Mutating a minibinder against acetyltransferase Pat

The starting design is a 68-residue minibinder of three helices that lays its first helix across the target, the acetyltransferase Pat from Comamonadaceae. All structures and outcomes here are computed predictions, untested by experiment.

Target sequence: MQQPARPAVFIRRVRTEDAQTMQIFLLGLSVPSRRNRFHGGISGAPPKLVAYLVNADGIRHSAWVACIWGADGEEIIGEAGWFVVDTERGSAELALSVLDGWQGTGVASRLMTTLMAGARDAGLRHLYGDVLDANRRMLAFMRKHGLEPGFDEPPDRGVERVSCELT

Starting binder sequence: SSSEQEAIYLMIQAQKTANRFKDSDSEDAKEAIKKLEKGDEKYEKTDDDDEFKEEFKELIEEVKEAAQ

Early in that helix, binder Glu6 pairs with target Arg60, while binder Ile8, Tyr9 and Ile12 gather around target Tyr52. Farther along, binder Lys16 pairs with target Glu93, and the helix ends beside the target loops bearing His39 and Asp156. The second helix reaches target Lys48.

1. Binder Gln5 rests against target Tyr52 and hydrogen bonds to His61. What happens on mutating glutamine 5 to tryptophan? Predicted affinity decreases sharply, and no reliable binding pose emerges. The bulky indole may not fit where the slender amide does. Gln5 stays.

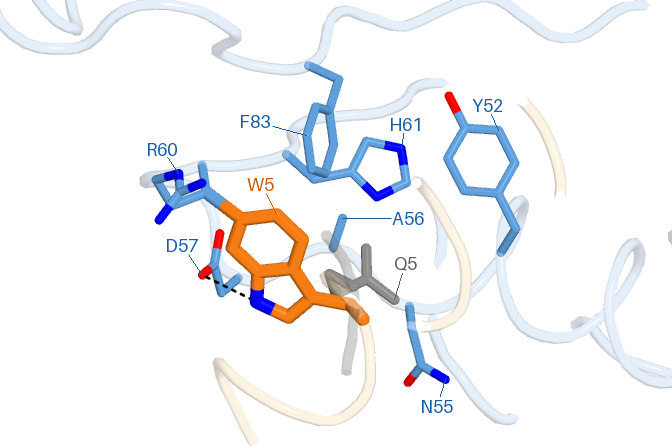
Glutamine 5 to tryptophan, with the old side chain gray, the new one orange, and target residues including Tyr52 and His61 blue. Throughout, dashed lines are the polar contacts of just the one model drawn; the text counts only contacts that most of the models share.

2. Binder Ser2 grazes target Asp57 and Arg60, while binder Gln5 meets target Tyr52 and His61. How does a design with serine 2 to proline and glutamine 5 to glycine fare? The pair is predicted to be strongly deleterious, leaving the binder's placement uncertain. Glycine gives up the side-chain contacts and may loosen the helix, though proline could share the blame. Neither is kept.

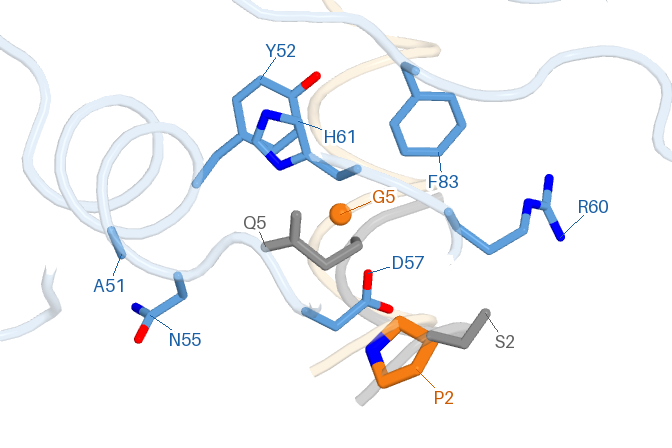
Glutamine 5 to glycine and serine 2 to proline, near target Tyr52, Asp57, Arg60 and His61.

3. Binder Arg20 hydrogen bonds to target His39, forms a salt bridge with Asp156 and lies against Arg157 and Val159; binder Asp23 brushes target Arg157. What follows from arginine 20 to asparagine with aspartate 23 to glutamate? Predicted affinity increases, making this the best design so far. Asn20 hydrogen bonds to both target His39 and Asp156, while Glu23 remains peripheral. Target Asp156 also gains a hydrogen bond from binder Thr17 and contact with binder Phe21. The shorter side chain may let this loop settle against the helix, but neither mutation is tested alone.

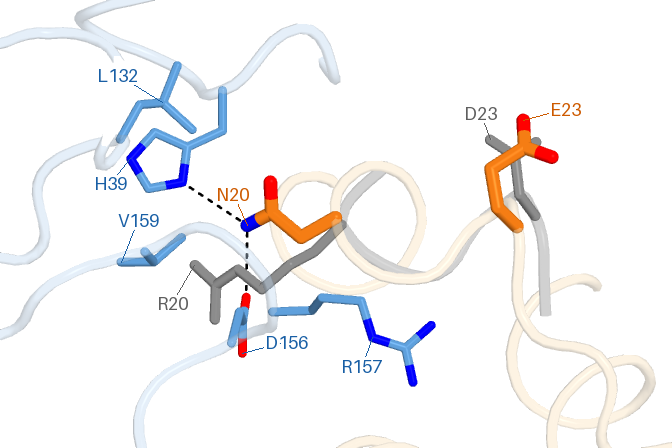
Arginine 20 to asparagine and aspartate 23 to glutamate, with target His39, Asp156 and Arg157.

4. What does glutamine 15 to alanine do, where the binder lies against target Gly41 and Ile42? It is predicted to be beneficial and is carried forward. Ala15 touches the same residues. A methyl group seems sufficient here, and alanine favors a helix while having no flexible side chain to immobilize on binding.

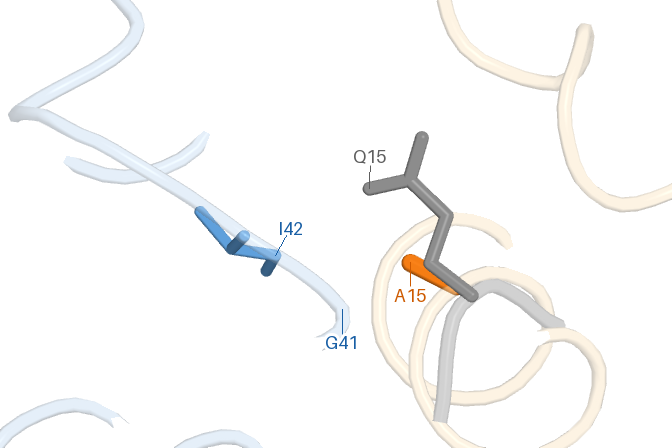
Glutamine 15 to alanine, beside target Gly41 and Ile42.

5. In the best design so far, binder Glu44 forms a salt bridge with target Lys48. What is the effect of glutamate 44 to glutamine? Predicted affinity increases, and the mutation is kept. Gln44 only skims target Pro46, Pro47 and Lys48, but that lysine gains a backbone hydrogen bond with binder Thr46 and a salt bridge with binder Asp47. Removing the charge may free the lysine to engage this binder loop.

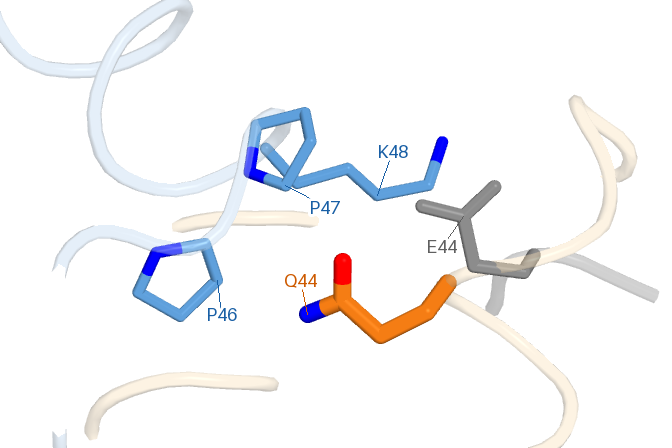
Glutamate 44 to glutamine near target Pro46, Pro47 and Lys48, with the old binder laid onto the new pose.

6. Binder Ala15 touches target Gly41 and Ile42, and binder Asn20 bonds to target His39 and Asp156. What comes of alanine 15 to histidine with asparagine 20 to tyrosine? Together they are predicted to be deleterious and are dropped. His15 retains only target Ile42. Tyr20 keeps the bond to target His39 and reaches Pro155 and Val159, but neither it nor binder Thr17 hydrogen bonds to target Asp156. Added bulk may disturb this polar network, though the two effects cannot be separated.

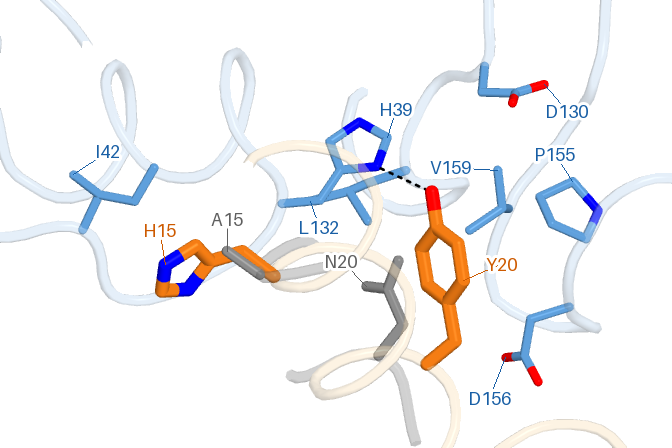
Asparagine 20 to tyrosine and alanine 15 to histidine, with target His39, Ile42 and Asp156.

7. Binder Asp49, in the third helix, has only glancing contact with target Lys48. How does aspartate 49 to tyrosine turn out? Predicted affinity decreases, so Asp49 remains. Tyr49 finds no lasting partner, and target Lys48 loses its contacts with binder Ile8, Thr46 and Asp47. Binder Lys64 gains a bond to the backbone of target Pro154 but approaches the like-charged Arg161. The aspartate may help organize the acidic surroundings of target Lys48.

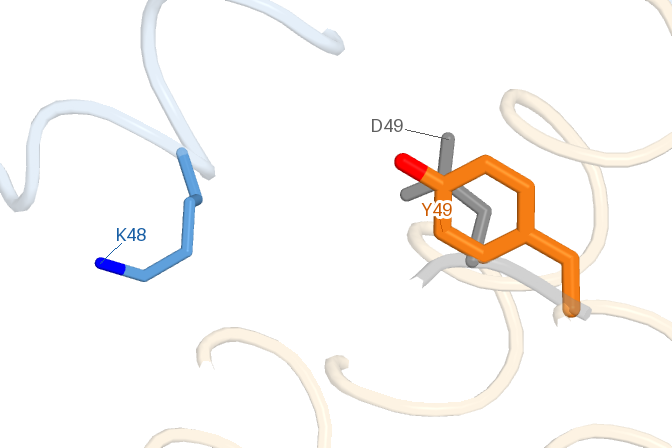
Aspartate 49 to tyrosine, with target Lys48.

8. What about isoleucine 8 to threonine, where the binder leans on target Lys48 and Tyr52? This mutation is predicted to be deleterious and is set aside. Thr8 touches the same pair, but binder Met11 and Asp47 lose their contacts with target Lys48, and binder Gln5 moves a hydrogen bond from the backbone of target Asn55 to that of Tyr52. Smaller, polar threonine probably covers the aromatic ring and lysine's carbon chain less well.

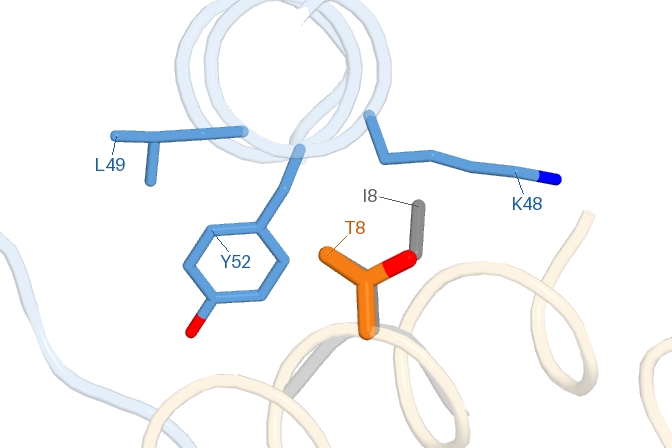
Isoleucine 8 to threonine, among target Lys48, Leu49 and Tyr52.

9. Binder Glu6 forms a salt bridge with target Arg60 and sits against Phe83. How does the design respond to glutamate 6 to aspartate? Its predicted affinity decreases, and Glu6 is retained. Asp6 preserves both interactions, but binder Gln5, Ala15 and Thr46 lose contacts with target Asn55, Ile42 and Lys48, respectively. Reaching the same partners with a shorter chain may shift the whole binder.

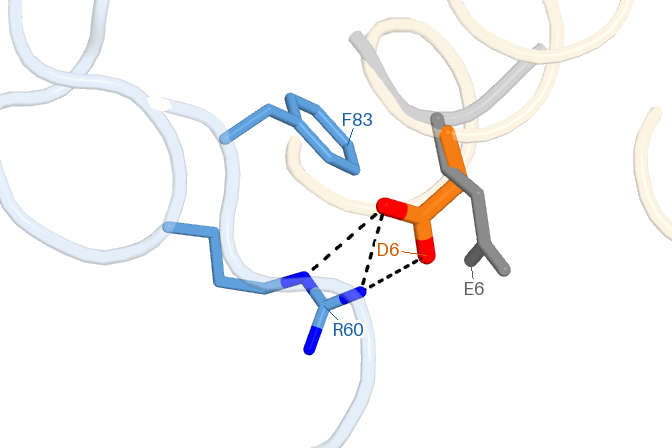
Glutamate 6 to aspartate, beside target Arg60 and Phe83.

10. Binder Phe21 lies on target Asp156 and Arg157, whereas binder Asp25 has no consistent target contact. What results from phenylalanine 21 to tyrosine plus aspartate 25 to lysine? Predicted affinity decreases greatly, and both are discarded. Neither new residue holds a target contact. Binder Asn20 trades its bond to target His39 for one to the Arg157 backbone, and binder Glu23 pairs with target Arg35. This end of the helix appears to shift, which either mutation could cause.

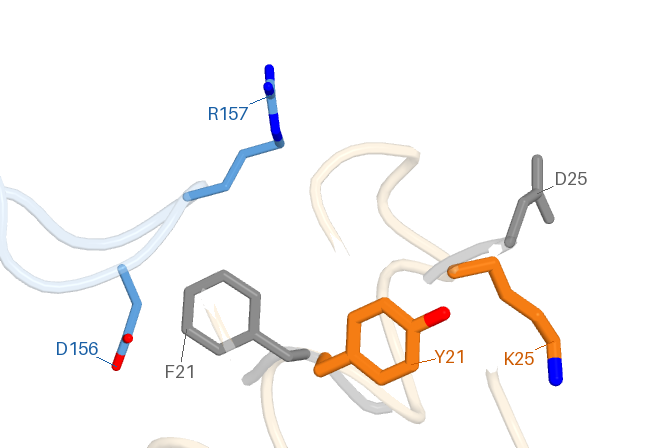
Phenylalanine 21 to tyrosine and aspartate 25 to lysine, with target Asp156 and Arg157.

11. Binder Tyr43 rests against target Lys48. What does tyrosine 43 to histidine bring? It is predicted to be highly deleterious, and the binder can no longer be placed with confidence. The smaller, more polar ring may support the lysine less well, though there are no dependable contacts to confirm this. Tyr43 stays.

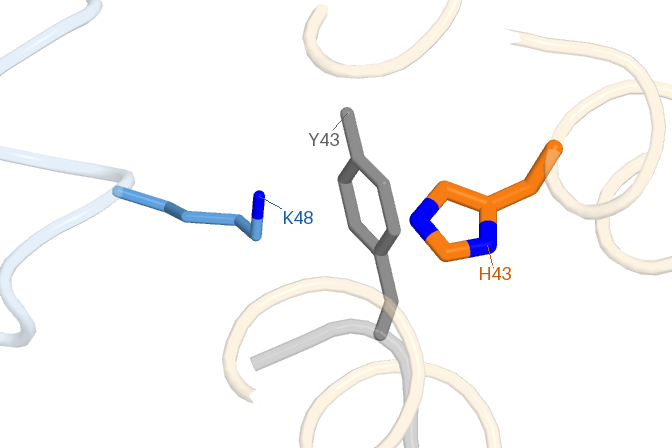
Tyrosine 43 to histidine near target Lys48, with the variant laid onto the earlier design's pose.

12. Binder Gln44 lightly touches target Pro46, Pro47 and Lys48. Where does glutamine 44 to alanine lead? To a large decrease in predicted affinity, so Gln44 is kept. Ala44 has no stable contact with the target, and binder Gln5 gains one with target Tyr52. These small differences do not explain the size of the loss.

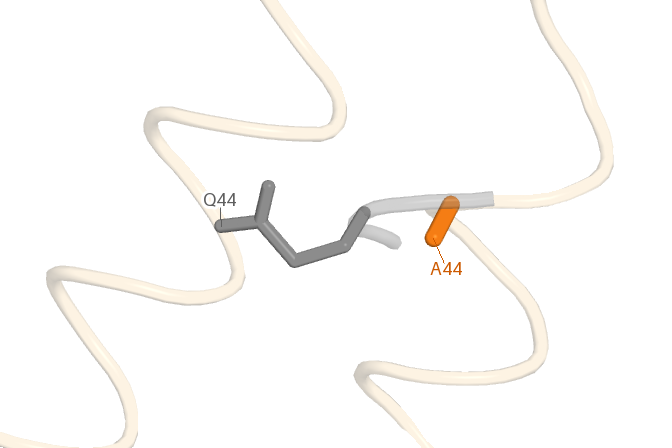
Glutamine 44 to alanine, with the old binder laid onto the new pose and no target residue near enough to draw.

13. Given that binder Glu6 meets both target Arg60 and Phe83, what happens with glutamate 6 to leucine? Predicted affinity decreases steeply, no trustworthy pose is found, and the mutation is rejected. Leucine might suit the phenyl ring, but it cannot pair with arginine. Taken with the aspartate design, this suggests that both charge and reach matter.

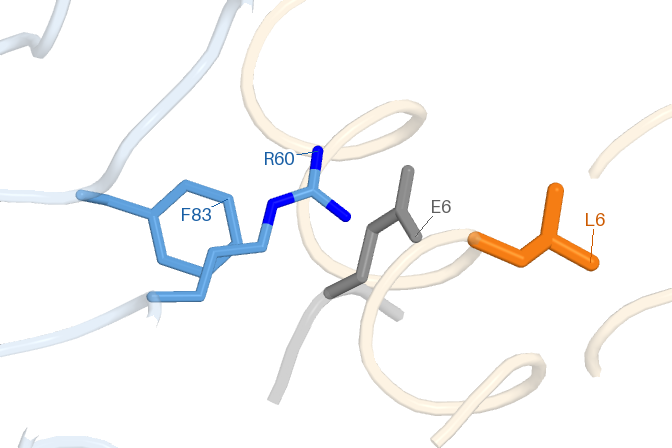
Glutamate 6 to leucine near target Arg60 and Phe83, with the variant laid onto the earlier design's pose.

14. Binder Tyr9 sits among target Tyr52, Phe83 and Val85 and hydrogen bonds to Glu93. How does tyrosine 9 to methionine fare? The change is predicted to be severely deleterious, with no dependable bound arrangement, and is not kept. Methionine is hydrophobic but lacks the flat ring and hydroxyl that probably let tyrosine satisfy nonpolar and acidic neighbors at once.

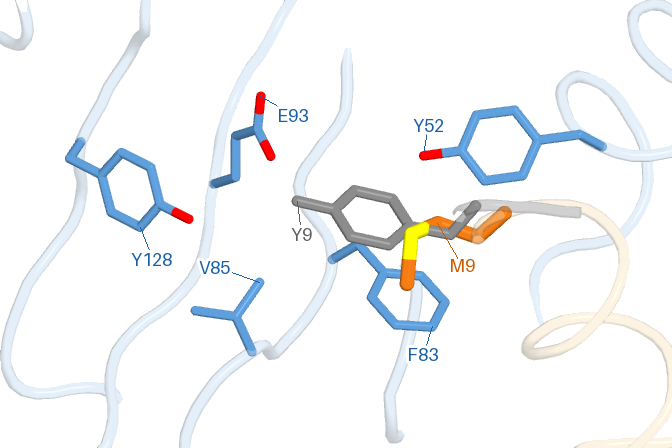
Tyrosine 9 to methionine, with target Tyr52, Phe83, Val85 and Glu93.

15. Binder Phe21 contacts target Asp156 and Arg157, and binder Tyr43 contacts target Lys48. What if phenylalanine 21 to tyrosine is combined with tyrosine 43 to histidine? Predicted affinity decreases, leaving the best design so far unchanged. Tyr21 keeps both partners and bonds to the backbone of target Arg157, while His43 bonds to target Lys48. However, binder Gln5, Gln13 and Ala15 lose interactions with target Asn55, Glu93 and Ile42, respectively, which may outweigh the gains. The loss is milder than with His43 alone, so that mutation's cost seems to depend on context.

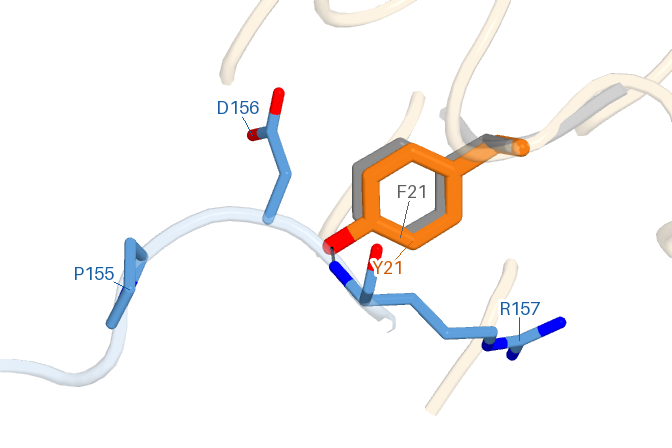
Phenylalanine 21 to tyrosine, beside target Pro155, Asp156 and Arg157.

16. With binder Phe21 against target Asp156 and Arg157, and binder Asp49 just reaching target Lys48, what do phenylalanine 21 to methionine and aspartate 49 to threonine do? They are predicted to be deleterious together and are not adopted. Met21 keeps the same neighbors, Thr49 has no persistent target contact, and the links from binder Gln5 to target Asn55 and binder Asp47 to target Lys48 disappear. That salt bridge is also lost with Tyr49, hinting that Asp49 supports it, though losing the aromatic ring may contribute to the outcome.

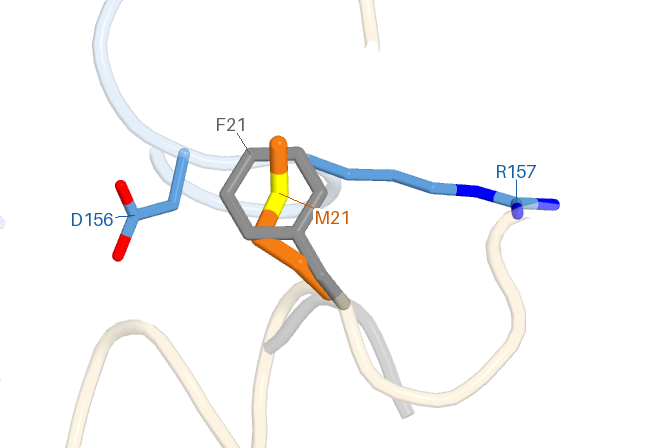
Phenylalanine 21 to methionine, beside target Asp156 and Arg157.

The best design overall is design 5, with predicted affinity far above that of the start. It carries arginine 20 to asparagine, aspartate 23 to glutamate, glutamine 15 to alanine and glutamate 44 to glutamine, and its interface is modelled with confidence.

Final binder sequence: SSSEQEAIYLMIQAAKTANNFKESDSEDAKEAIKKLEKGDEKYQKTDDDDEFKEEFKELIEEVKEAAQ

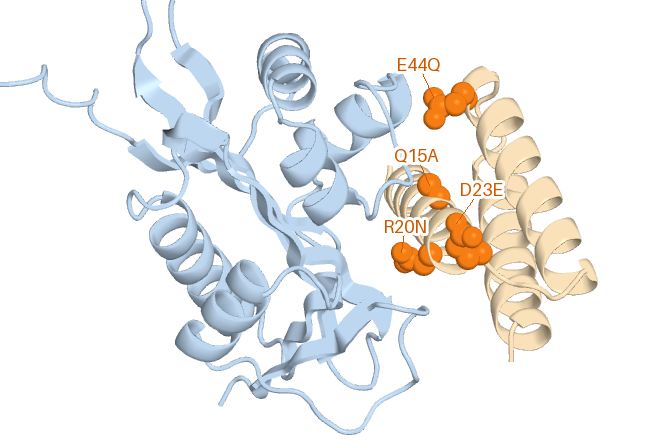
The final complex, with the target pale blue, the binder pale orange, and side chains that differ from the start as orange spheres.

Against this target, the predictions favor a binder whose first helix carries the interface. It offers a glutamine at position 5 for target His61, a long acidic side chain at 6 for target Arg60, a hydrophobic isoleucine at 8, and a tyrosine at 9 that spans target Tyr52, Phe83 and Glu93. Binder Ile12, Lys16 and Asn19 add hydrophobic, ionic and hydrogen-bonding contacts, though they are never varied.

Toward the target's loops, the favored side chains are a small alanine at binder position 15, a short amide at 20 (introduced only alongside Glu23) and phenylalanine at 21. Around target Lys48, the predictions prefer binder Tyr43, a neutral glutamine at 44, and aspartates at 47 and 49. They disfavor tryptophan at binder position 5, shortening or neutralizing 6, a small polar residue at 8, methionine at 9, enlarging 15 and 20 together, histidine at 43 and alanine at 44. A contact kept or gained at the mutated site is not enough to raise predicted affinity, so each mutation is best judged across the whole interface.